Substitutions in a minibinder against Alba

The target is Alba, a DNA/RNA-binding protein from Ignicoccus.

Target sequence: MTKEVIVVRDKPVSEYVLNAVVAFNSGAEEVEIVGRGRYISKAVVVFNRLRERLEETLKVVNVEIGSEESRRGRPVAYIKIRVTQGL

Starting binder: MSVEELYELLMKELDPKDIPERMYPVLELLIEVLKSKSPEEQEKMIRKIVKVFKDNDFDEDDDE

This is the structural model for those sequences.
């Protein structure tokens, strides 16, 4: 199984969307869009923009929200949006 | 549970004034996903959503 992980940070939304499209075109079976902390909302923006671009061919496999402890013991919130292209 | 019931449950546990406007699309996506889950899975995910939103400040800079 080939899965590309895209971690959303400070790059423009359009760049992350392009990276997802390129990953699918290069043979990735799934793309996972990840946002942590203040980037959670931006990760959802990336996902929504990607869905607008790909329309009905994009399928949501799963969405996970949670909190992970950093090495320093502080919780860090995250969202992971796993998508695929289906017919 | 219906989308309306799921939304009401989340808003009962979360204070709407403590939720930044930019986070509402996040909640919308989570509710969309919850529609396809079993009642047991819905309950688990709702509790997780509530805990994450209460334990985190989404405006906080993480560059410490």
């Amino acid at each position: 199984m080939t899965k590309e992980v895209i971690v959303v940070r400070d790059k423009p939304v359009s760049e992350y969307v392009l990276n997802a499209v390129v990953a699918f075109n290069s043979g990735a079976e799934e793309v996972e869009i990840v946002g942590r902390g203040r980037y959670i909302s931006k990760a959802v923006v990336v996902f929504n923009r990607l869905r607008e671009r790909l329309e009905e061919t994009l399928k949501v496999v799963n969405v996970e929200i949670g909190s992970e402890e950093s090495r320093r013991g502080r919780p860090v919130a995250y969202i992971k949006i796993r998508v695929t292209q289906g017919l | 549970m219906s989308v309306e019931e799921l939304y009401e449950l989340l808003m009962k546990e979360l204070d709407p004034k403590d939720i930044p406007e930019r986070m509402y699309p996040v909640l919308e996506l989570l509710i969309e996903v919850l529609k396809s889950k079993s009642p047991e899975e819905q309950e688990k995910m709702i509790r997780k959503i509530v805990k994450v939103f209460k334990d985190n400040d989404f405006d906080e800079d993480d560059d410490e």

Every structure and outcome here is a prediction from a structural model, likely but unverified by measurement.

Problem. Would swapping the starting binder for the M45L, E60D variant improve our hit against the target?

Solution. No, the prediction is a lateral change. Binder Met45, in helix 3, grazes target Val63, and leucine grazes Ile65 instead. Shortening the binder's loop residue Glu60 removes a faint touch on target Arg38. Both contacts are marginal, so we keep the starting design.

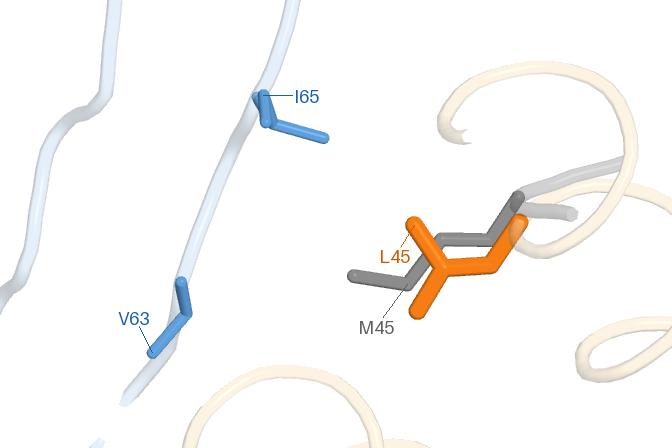
M45L near target Val63 and Ile65, with the old side chain gray, the new one orange and target residues blue. These views use one predicted model apiece and draw its polar contacts as dashes; some don't hold up in repeat predictions, and the text doesn't count them.

Problem. Is predicted binding preserved, improved or reduced following E32D and F58L?

Solution. Preserved. Aspartate, shorter than binder Glu32 in helix 2, loses the salt bridge to target Arg51. In the binder's loop, Phe58 rests against target Ile40, whereas leucine only skims that area. New contacts from binder Asn56 and Asp61 may compensate. Neither substitution is kept.

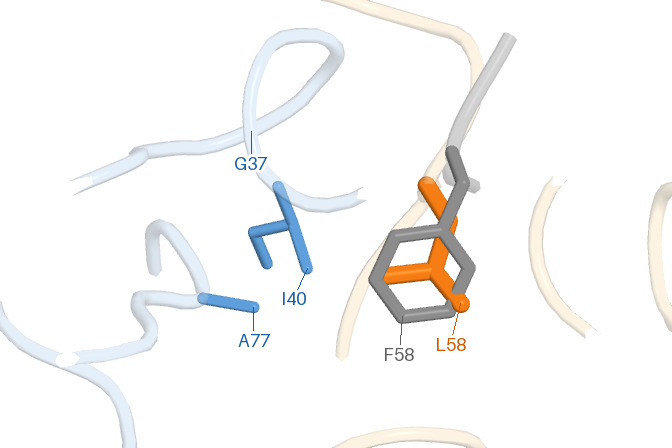
F58L beside target Gly37, Ile40 and Ala77.

Problem. Does modelled binding get worse or better with M23E and V33L?

Solution. Worse, most likely. Binder Met23, in helix 2, lies against target Ser41, while glutamate hardly reaches Ser41 or Ile40. Binder Leu33 keeps valine's contact with target Val63 and adds Val60. A charge replacing a greasy side chain is the likelier cost, though the pairing leaves that open.

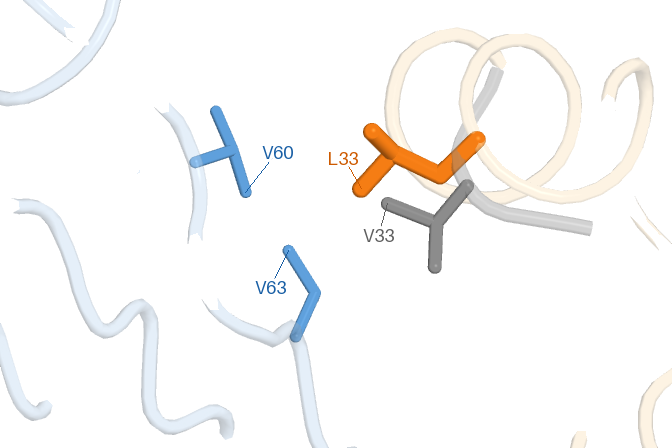
V33L beside target Val60 and Val63.

Problem. Would the L29M, N56V variant improve on the best design so far?

Solution. No, it is a sideways move in the model. Like the leucine it replaces, binder Met29 covers the target's hydrophobic Val44, Phe47, Val63 and Ile81. Binder Val56 still meets target Ala77 and adds Pro75, but its side chain cannot make asparagine's hydrogen bond to the Ala77 backbone. Elsewhere, binder Glu60 gains a salt bridge as Glu32 loses one. We keep neither substitution.

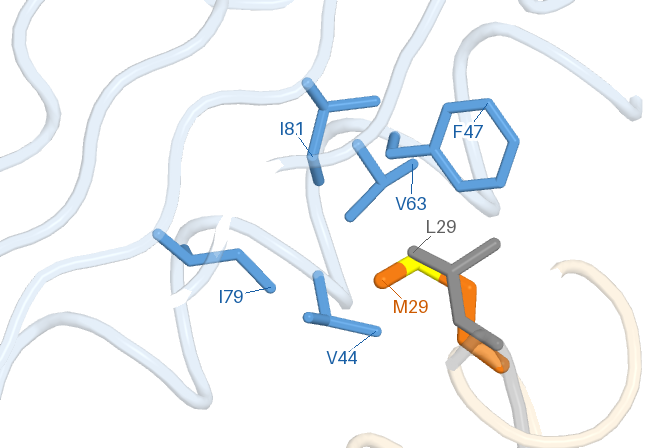
L29M among target Val44, Phe47, Val63, Ile79 and Ile81.

Problem. Following N56V and F58Y, is expected binding preserved, improved or reduced?

Solution. Preserved. Binder Val56 again gives up the hydrogen bond to target Ala77, and binder Tyr58 loses phenylalanine's hold on target Ile40 without finding a steady partner. These loop contacts appear dispensable, but with no gain the design stays as it is.

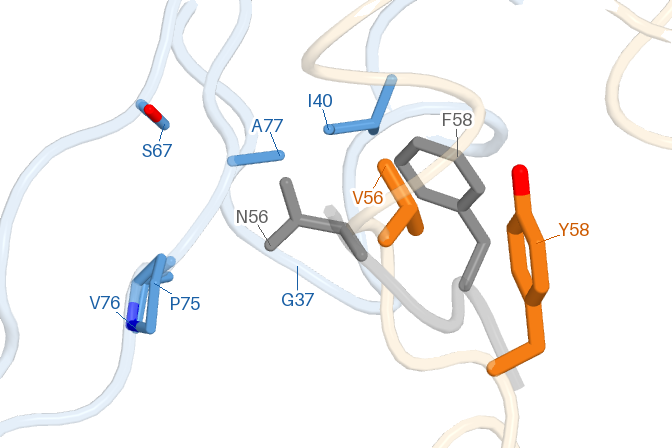
N56V and F58Y near target Ile40, Pro75 and Ala77.

Problem. Can you tell whether predicted binding gets worse or better with M23P and E60D?

Solution. Probably worse. Proline loses binder Met23's contact with target Ser41, while binder Asp60 brushes target Arg38 much as glutamate does. Binder Arg22 and Leu30 also let go of target Ser41 and Ile65. Since E60D was tolerated in the first round, suspicion falls on proline, which lacks a backbone NH and may disturb helix 2.

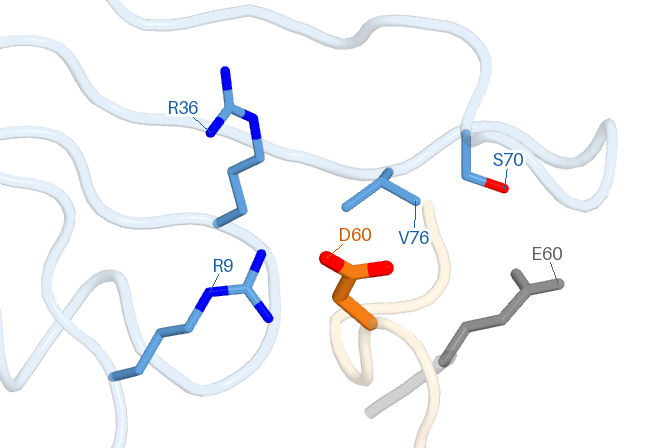
E60D near target Arg9, Arg36, Ser70 and Val76, with the old binder laid onto the new pose.

Problem. Would trading the best design so far for the I49Q, V52T, E64Y variant improve our hit?

Solution. No, a large setback is predicted. In binder helix 3, Gln49 presses on target Ile65, which isoleucine only grazes. Binder Val52 covers target Ile65 and Gly66, but threonine keeps only Gly66. The binder's terminal Tyr64 adds a faint touch on target Arg71. Polar groups beside the greasy Ile65 plausibly cost more to strip of water than they repay.

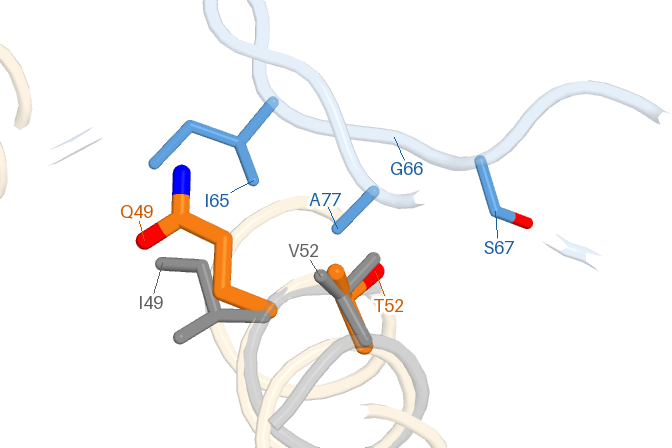
V52T and I49Q by target Ile65, Gly66, Ser67 and Ala77.

Problem. Is computed binding preserved, improved or reduced following V26F and I49Y?

Solution. Greatly reduced. Binder Val26, in helix 2, sits on target Ile40, Ser41 and Val44. Phenylalanine keeps Val44 but turns to Ile65 and Ile79, and binder Leu29 loses Val44. Binder Tyr49 also leans on target Ile65, so the rings may crowd the interface. As with glutamine, closer contact from position 49 accompanies a worse prediction.

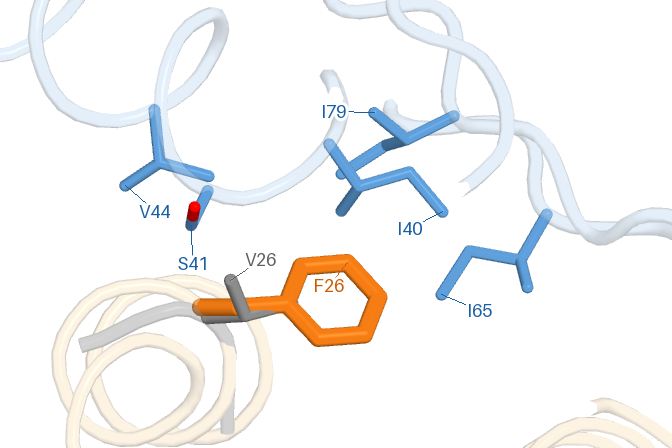
V26F among target Ile40, Ser41, Val44, Ile65 and Ile79.

Problem. Should we expect worse or better binding with K48M, N56V and E60N?

Solution. Most likely neither. In helix 3, binder Met48 settles onto target Ile65 and Gly66, which lysine merely brushes. Binder Val56 drops the hydrogen bond to target Ala77, and binder Asn60 loses the light touch on target Arg38. These changes may cancel or simply be small, and none is kept.

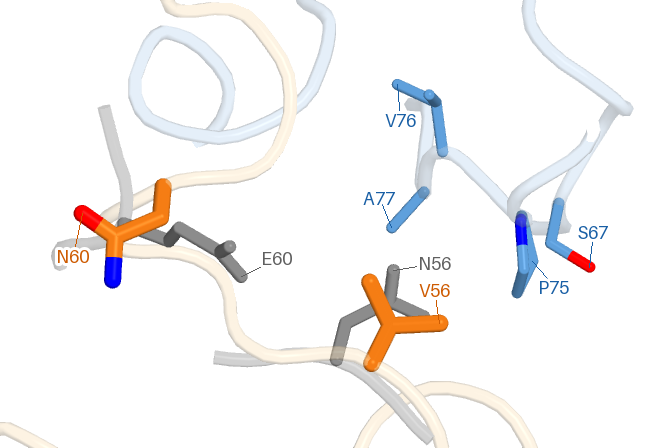
N56V and E60N with target Ser67, Pro75, Val76 and Ala77.

Problem. Would moving to the V33K, V52I variant improve our hit?

Solution. No, the model predicts a severe setback. Binder Lys33 exchanges valine's nonpolar contact with target Val63 for hydrogen bonds to Asn62 and the Val63 backbone. Binder Ile52 keeps target Ile65 and Gly66 and adds Ala77. Helix 2 contacts shift, with binder Leu29 losing target Ile81 and binder Glu32 its salt bridge. A charge at this hydrophobic patch may be responsible.

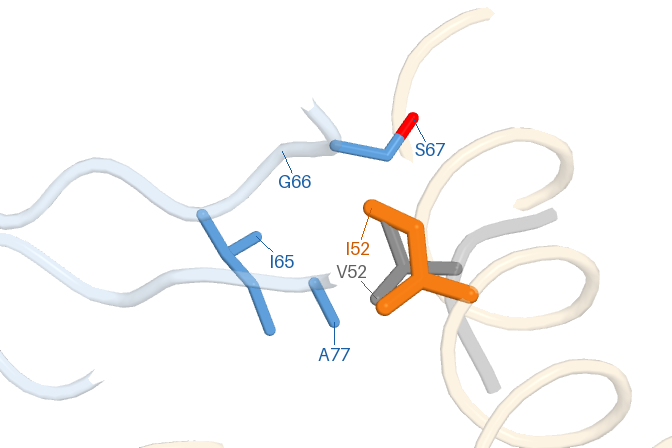
V52I by target Ile65, Gly66, Ser67 and Ala77.

Problem. With V33M and N56Y, is predicted binding preserved, improved or reduced?

Solution. Preserved. Binder Met33 retains target Val63 and reaches Val60, as leucine did, so extra length seems acceptable if it is nonpolar. Binder Tyr56 gives up the hydrogen bond but lies against target Gly37 and Ala77. Neither is carried forward.

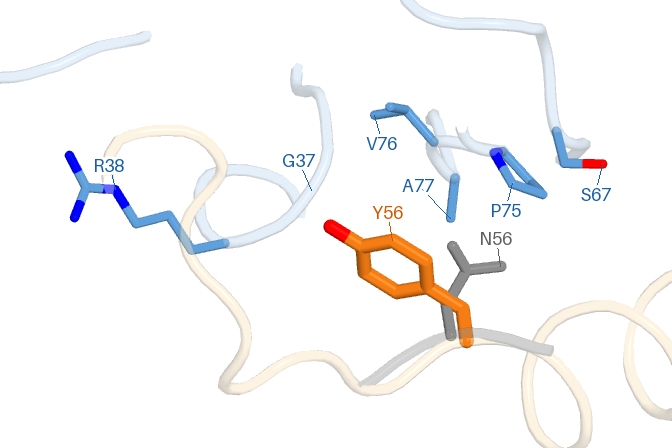
N56Y near target Gly37, Arg38 and Ala77.

Problem. Does modelled binding get worse or better with N56V and E64Q?

Solution. Neither, most likely. Binder Val56 once more touches target Ala77 without a hydrogen bond, and binder Gln64 just grazes target Arg38, where glutamate has no steady partner. The best design so far stands.

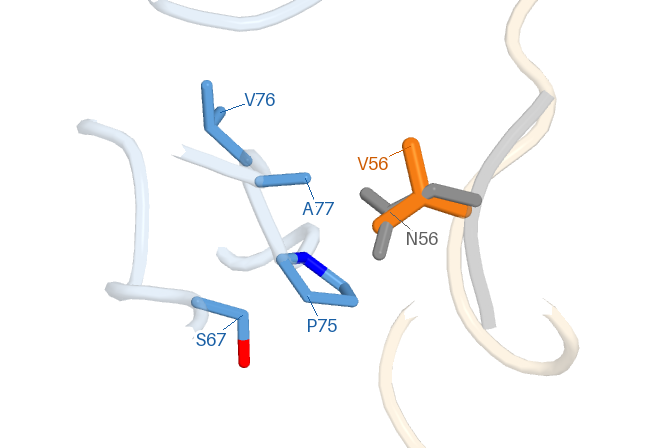
N56V by target Ser67, Pro75, Val76 and Ala77.

Problem. Would swapping the best design so far for the R22H, K35A, E64Q variant improve our hit?

Solution. Yes, an improvement is predicted, and all three are carried forward. Binder Arg22, in helix 2, simply rests on target Ser41, whereas histidine also hydrogen-bonds to it. Binder positions 35 and 64 have no lasting target contact before or after. Histidine suits a serine hydroxyl and removes a positive charge near target Arg38, making it a plausible but unisolated cause.

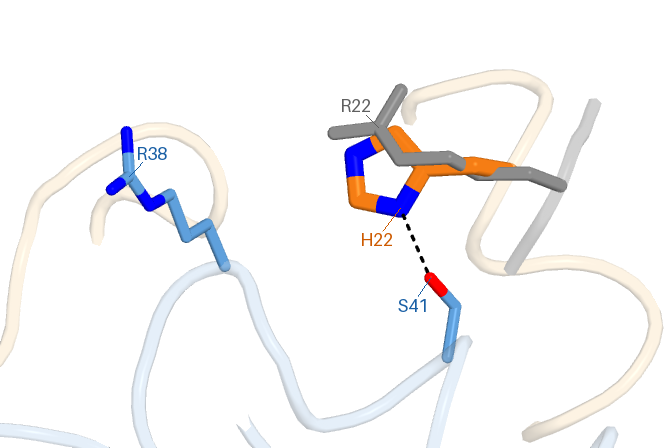
R22H beside target Arg38 and Ser41.

Problem. Is expected binding preserved, improved or reduced following L30I, V52I and D61K?

Solution. Preserved, so none is adopted. Binder Ile30 and Ile52 keep their predecessors' hydrophobic contacts with target Ile65. Binder Asp61 now forms a salt bridge with target Arg38, which lysine replaces with packing and a hydrogen bond from its backbone. That V52I is tolerated here points toward V33K as the source of the earlier setback.

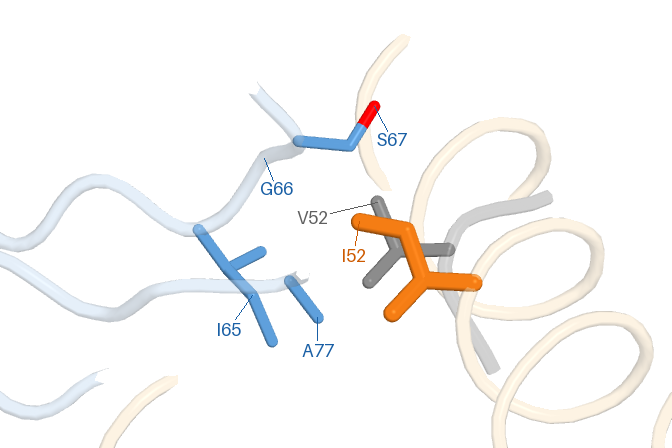
V52I against target Ile65, Gly66, Ser67 and Ala77.

Problem. Can you tell whether predicted binding gets worse or better with M23A and D61Q?

Solution. Worse, most likely. Binder Met23 now lies on target Ile40, while the small alanine only skims Ser41. Binder Gln61 touches target Arg38 without the salt bridge. The previous round lost that bridge harmlessly, and every variant lacking Met23 has fared worse, so the missing methionine probably matters more.

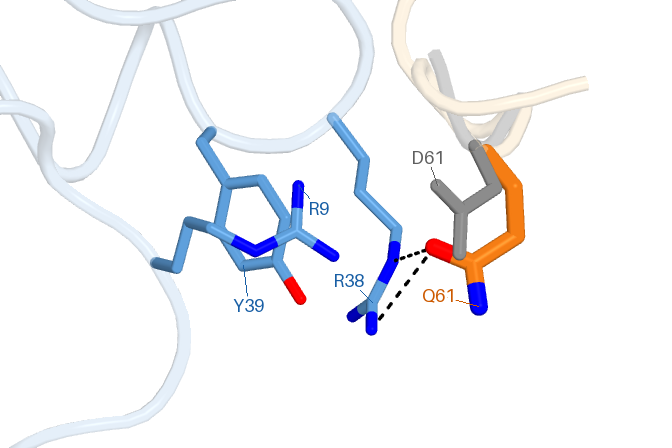
D61Q near target Arg9, Arg38 and Tyr39.

Problem. Would the V26W, L29Y, E60Q variant improve on the best design so far?

Solution. No, it is a predicted setback. Binder Trp26 keeps valine's partners, adding target Ile79 and a backbone hydrogen bond to Ser41, and binder Tyr29 covers the same patch as leucine. Binder Gln60 exchanges a salt bridge with target Arg74 for a hydrogen bond and loses a backbone bond to Arg38. Binder His22 loses its side-chain grip on target Ser41, and binder Val33 leaves Val63, suggesting that the bulky rings displace helix 2.

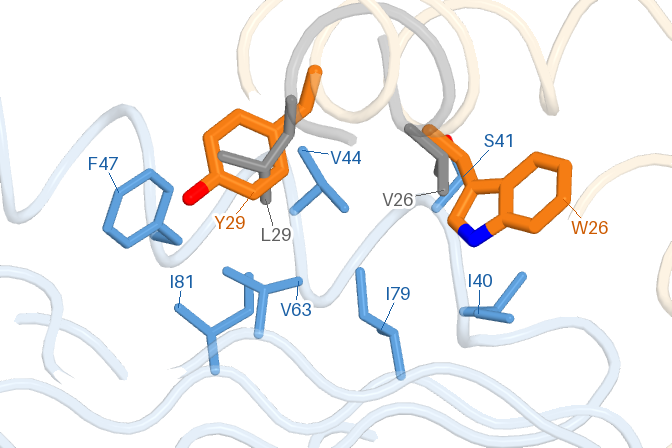
L29Y and V26W against target Ile40, Val44, Phe47 and Ile81.

Problem. Following L30F, N56L and Q64N, is computed binding preserved, improved or reduced?

Solution. Reduced. Binder Phe30 spreads beyond leucine's partner, target Ile65, to Val63 and Ile79. Binder Leu56 loses the hydrogen bond to target Ala77, and binder Asn64 brushes target Arg71. Other substitutions at 56 were tolerated, as was isoleucine at 30, so the ring may be too large.

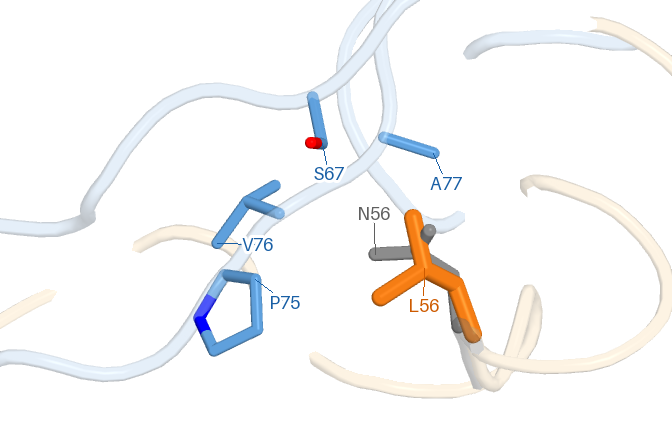
N56L by target Ser67, Pro75, Val76 and Ala77.

Problem. Should we expect worse or better binding with Y7R and K48R?

Solution. Better, most likely, and both are kept. Binder position 7, in helix 1, has no steady target contact as either residue. Binder Lys48 grazes target Ile65 and Gly66, and arginine grazes only Ile65. The contacts do not explain the gain.

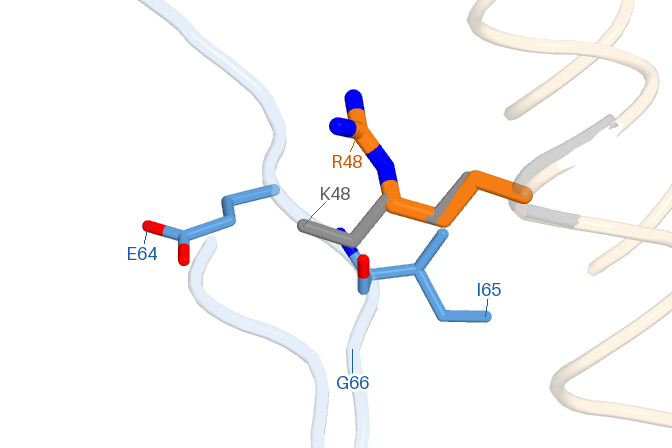
K48R near target Glu64, Ile65 and Gly66.

The best design overall carries Y7R, R22H, K35A, K48R and E64Q. It is predicted to bind far better than the starting design, with a confidently modelled interface.

Final binder: MSVEELRELLMKELDPKDIPEHMYPVLELLIEVLASKSPEEQEKMIRRIVKVFKDNDFDEDDDQ

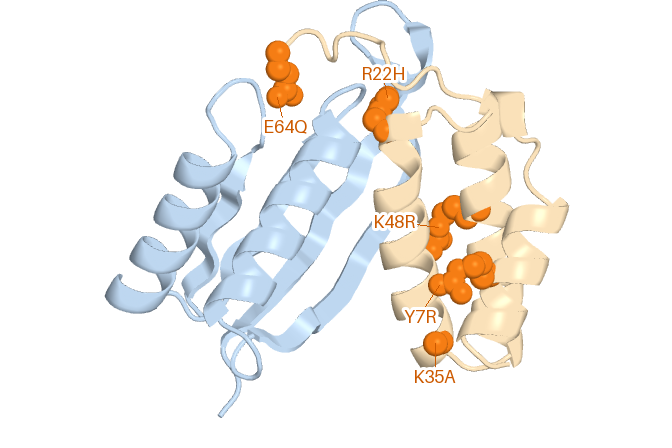
The final complex, with the target pale blue, the binder pale orange and side chains that differ from the start as orange spheres.

What, then, does this target want? The predictions favor nonpolar side chains of moderate size on its hydrophobic face. Binder Met23 and Val26 cover target Ile40, with Val26 also on Ser41 and Val44. Binder Leu29 and Val33 cover the patch around target Phe47 and Val63, and binder Leu30 and Val52 meet target Ile65, with Ile49 close by. Methionine at 29 or 33 and isoleucine at 30 or 52 appear tolerable.

At the rim, the predictions favor binder His22 hydrogen-bonding to target Ser41. Binder Glu32, Asp61 and Asp62 pair with target Arg51, Arg38 and Arg9, although the first two bridges seem expendable, and binder loop positions 56, 58 and 60 accept some variety. Bearing in mind that substitutions came in groups, the predictions argue against replacing binder Met23, putting aromatic rings at 26, 30 or 49, placing lysine at 33, or making 49 and 52 polar. Extra contacts alone do not make a better predicted binder.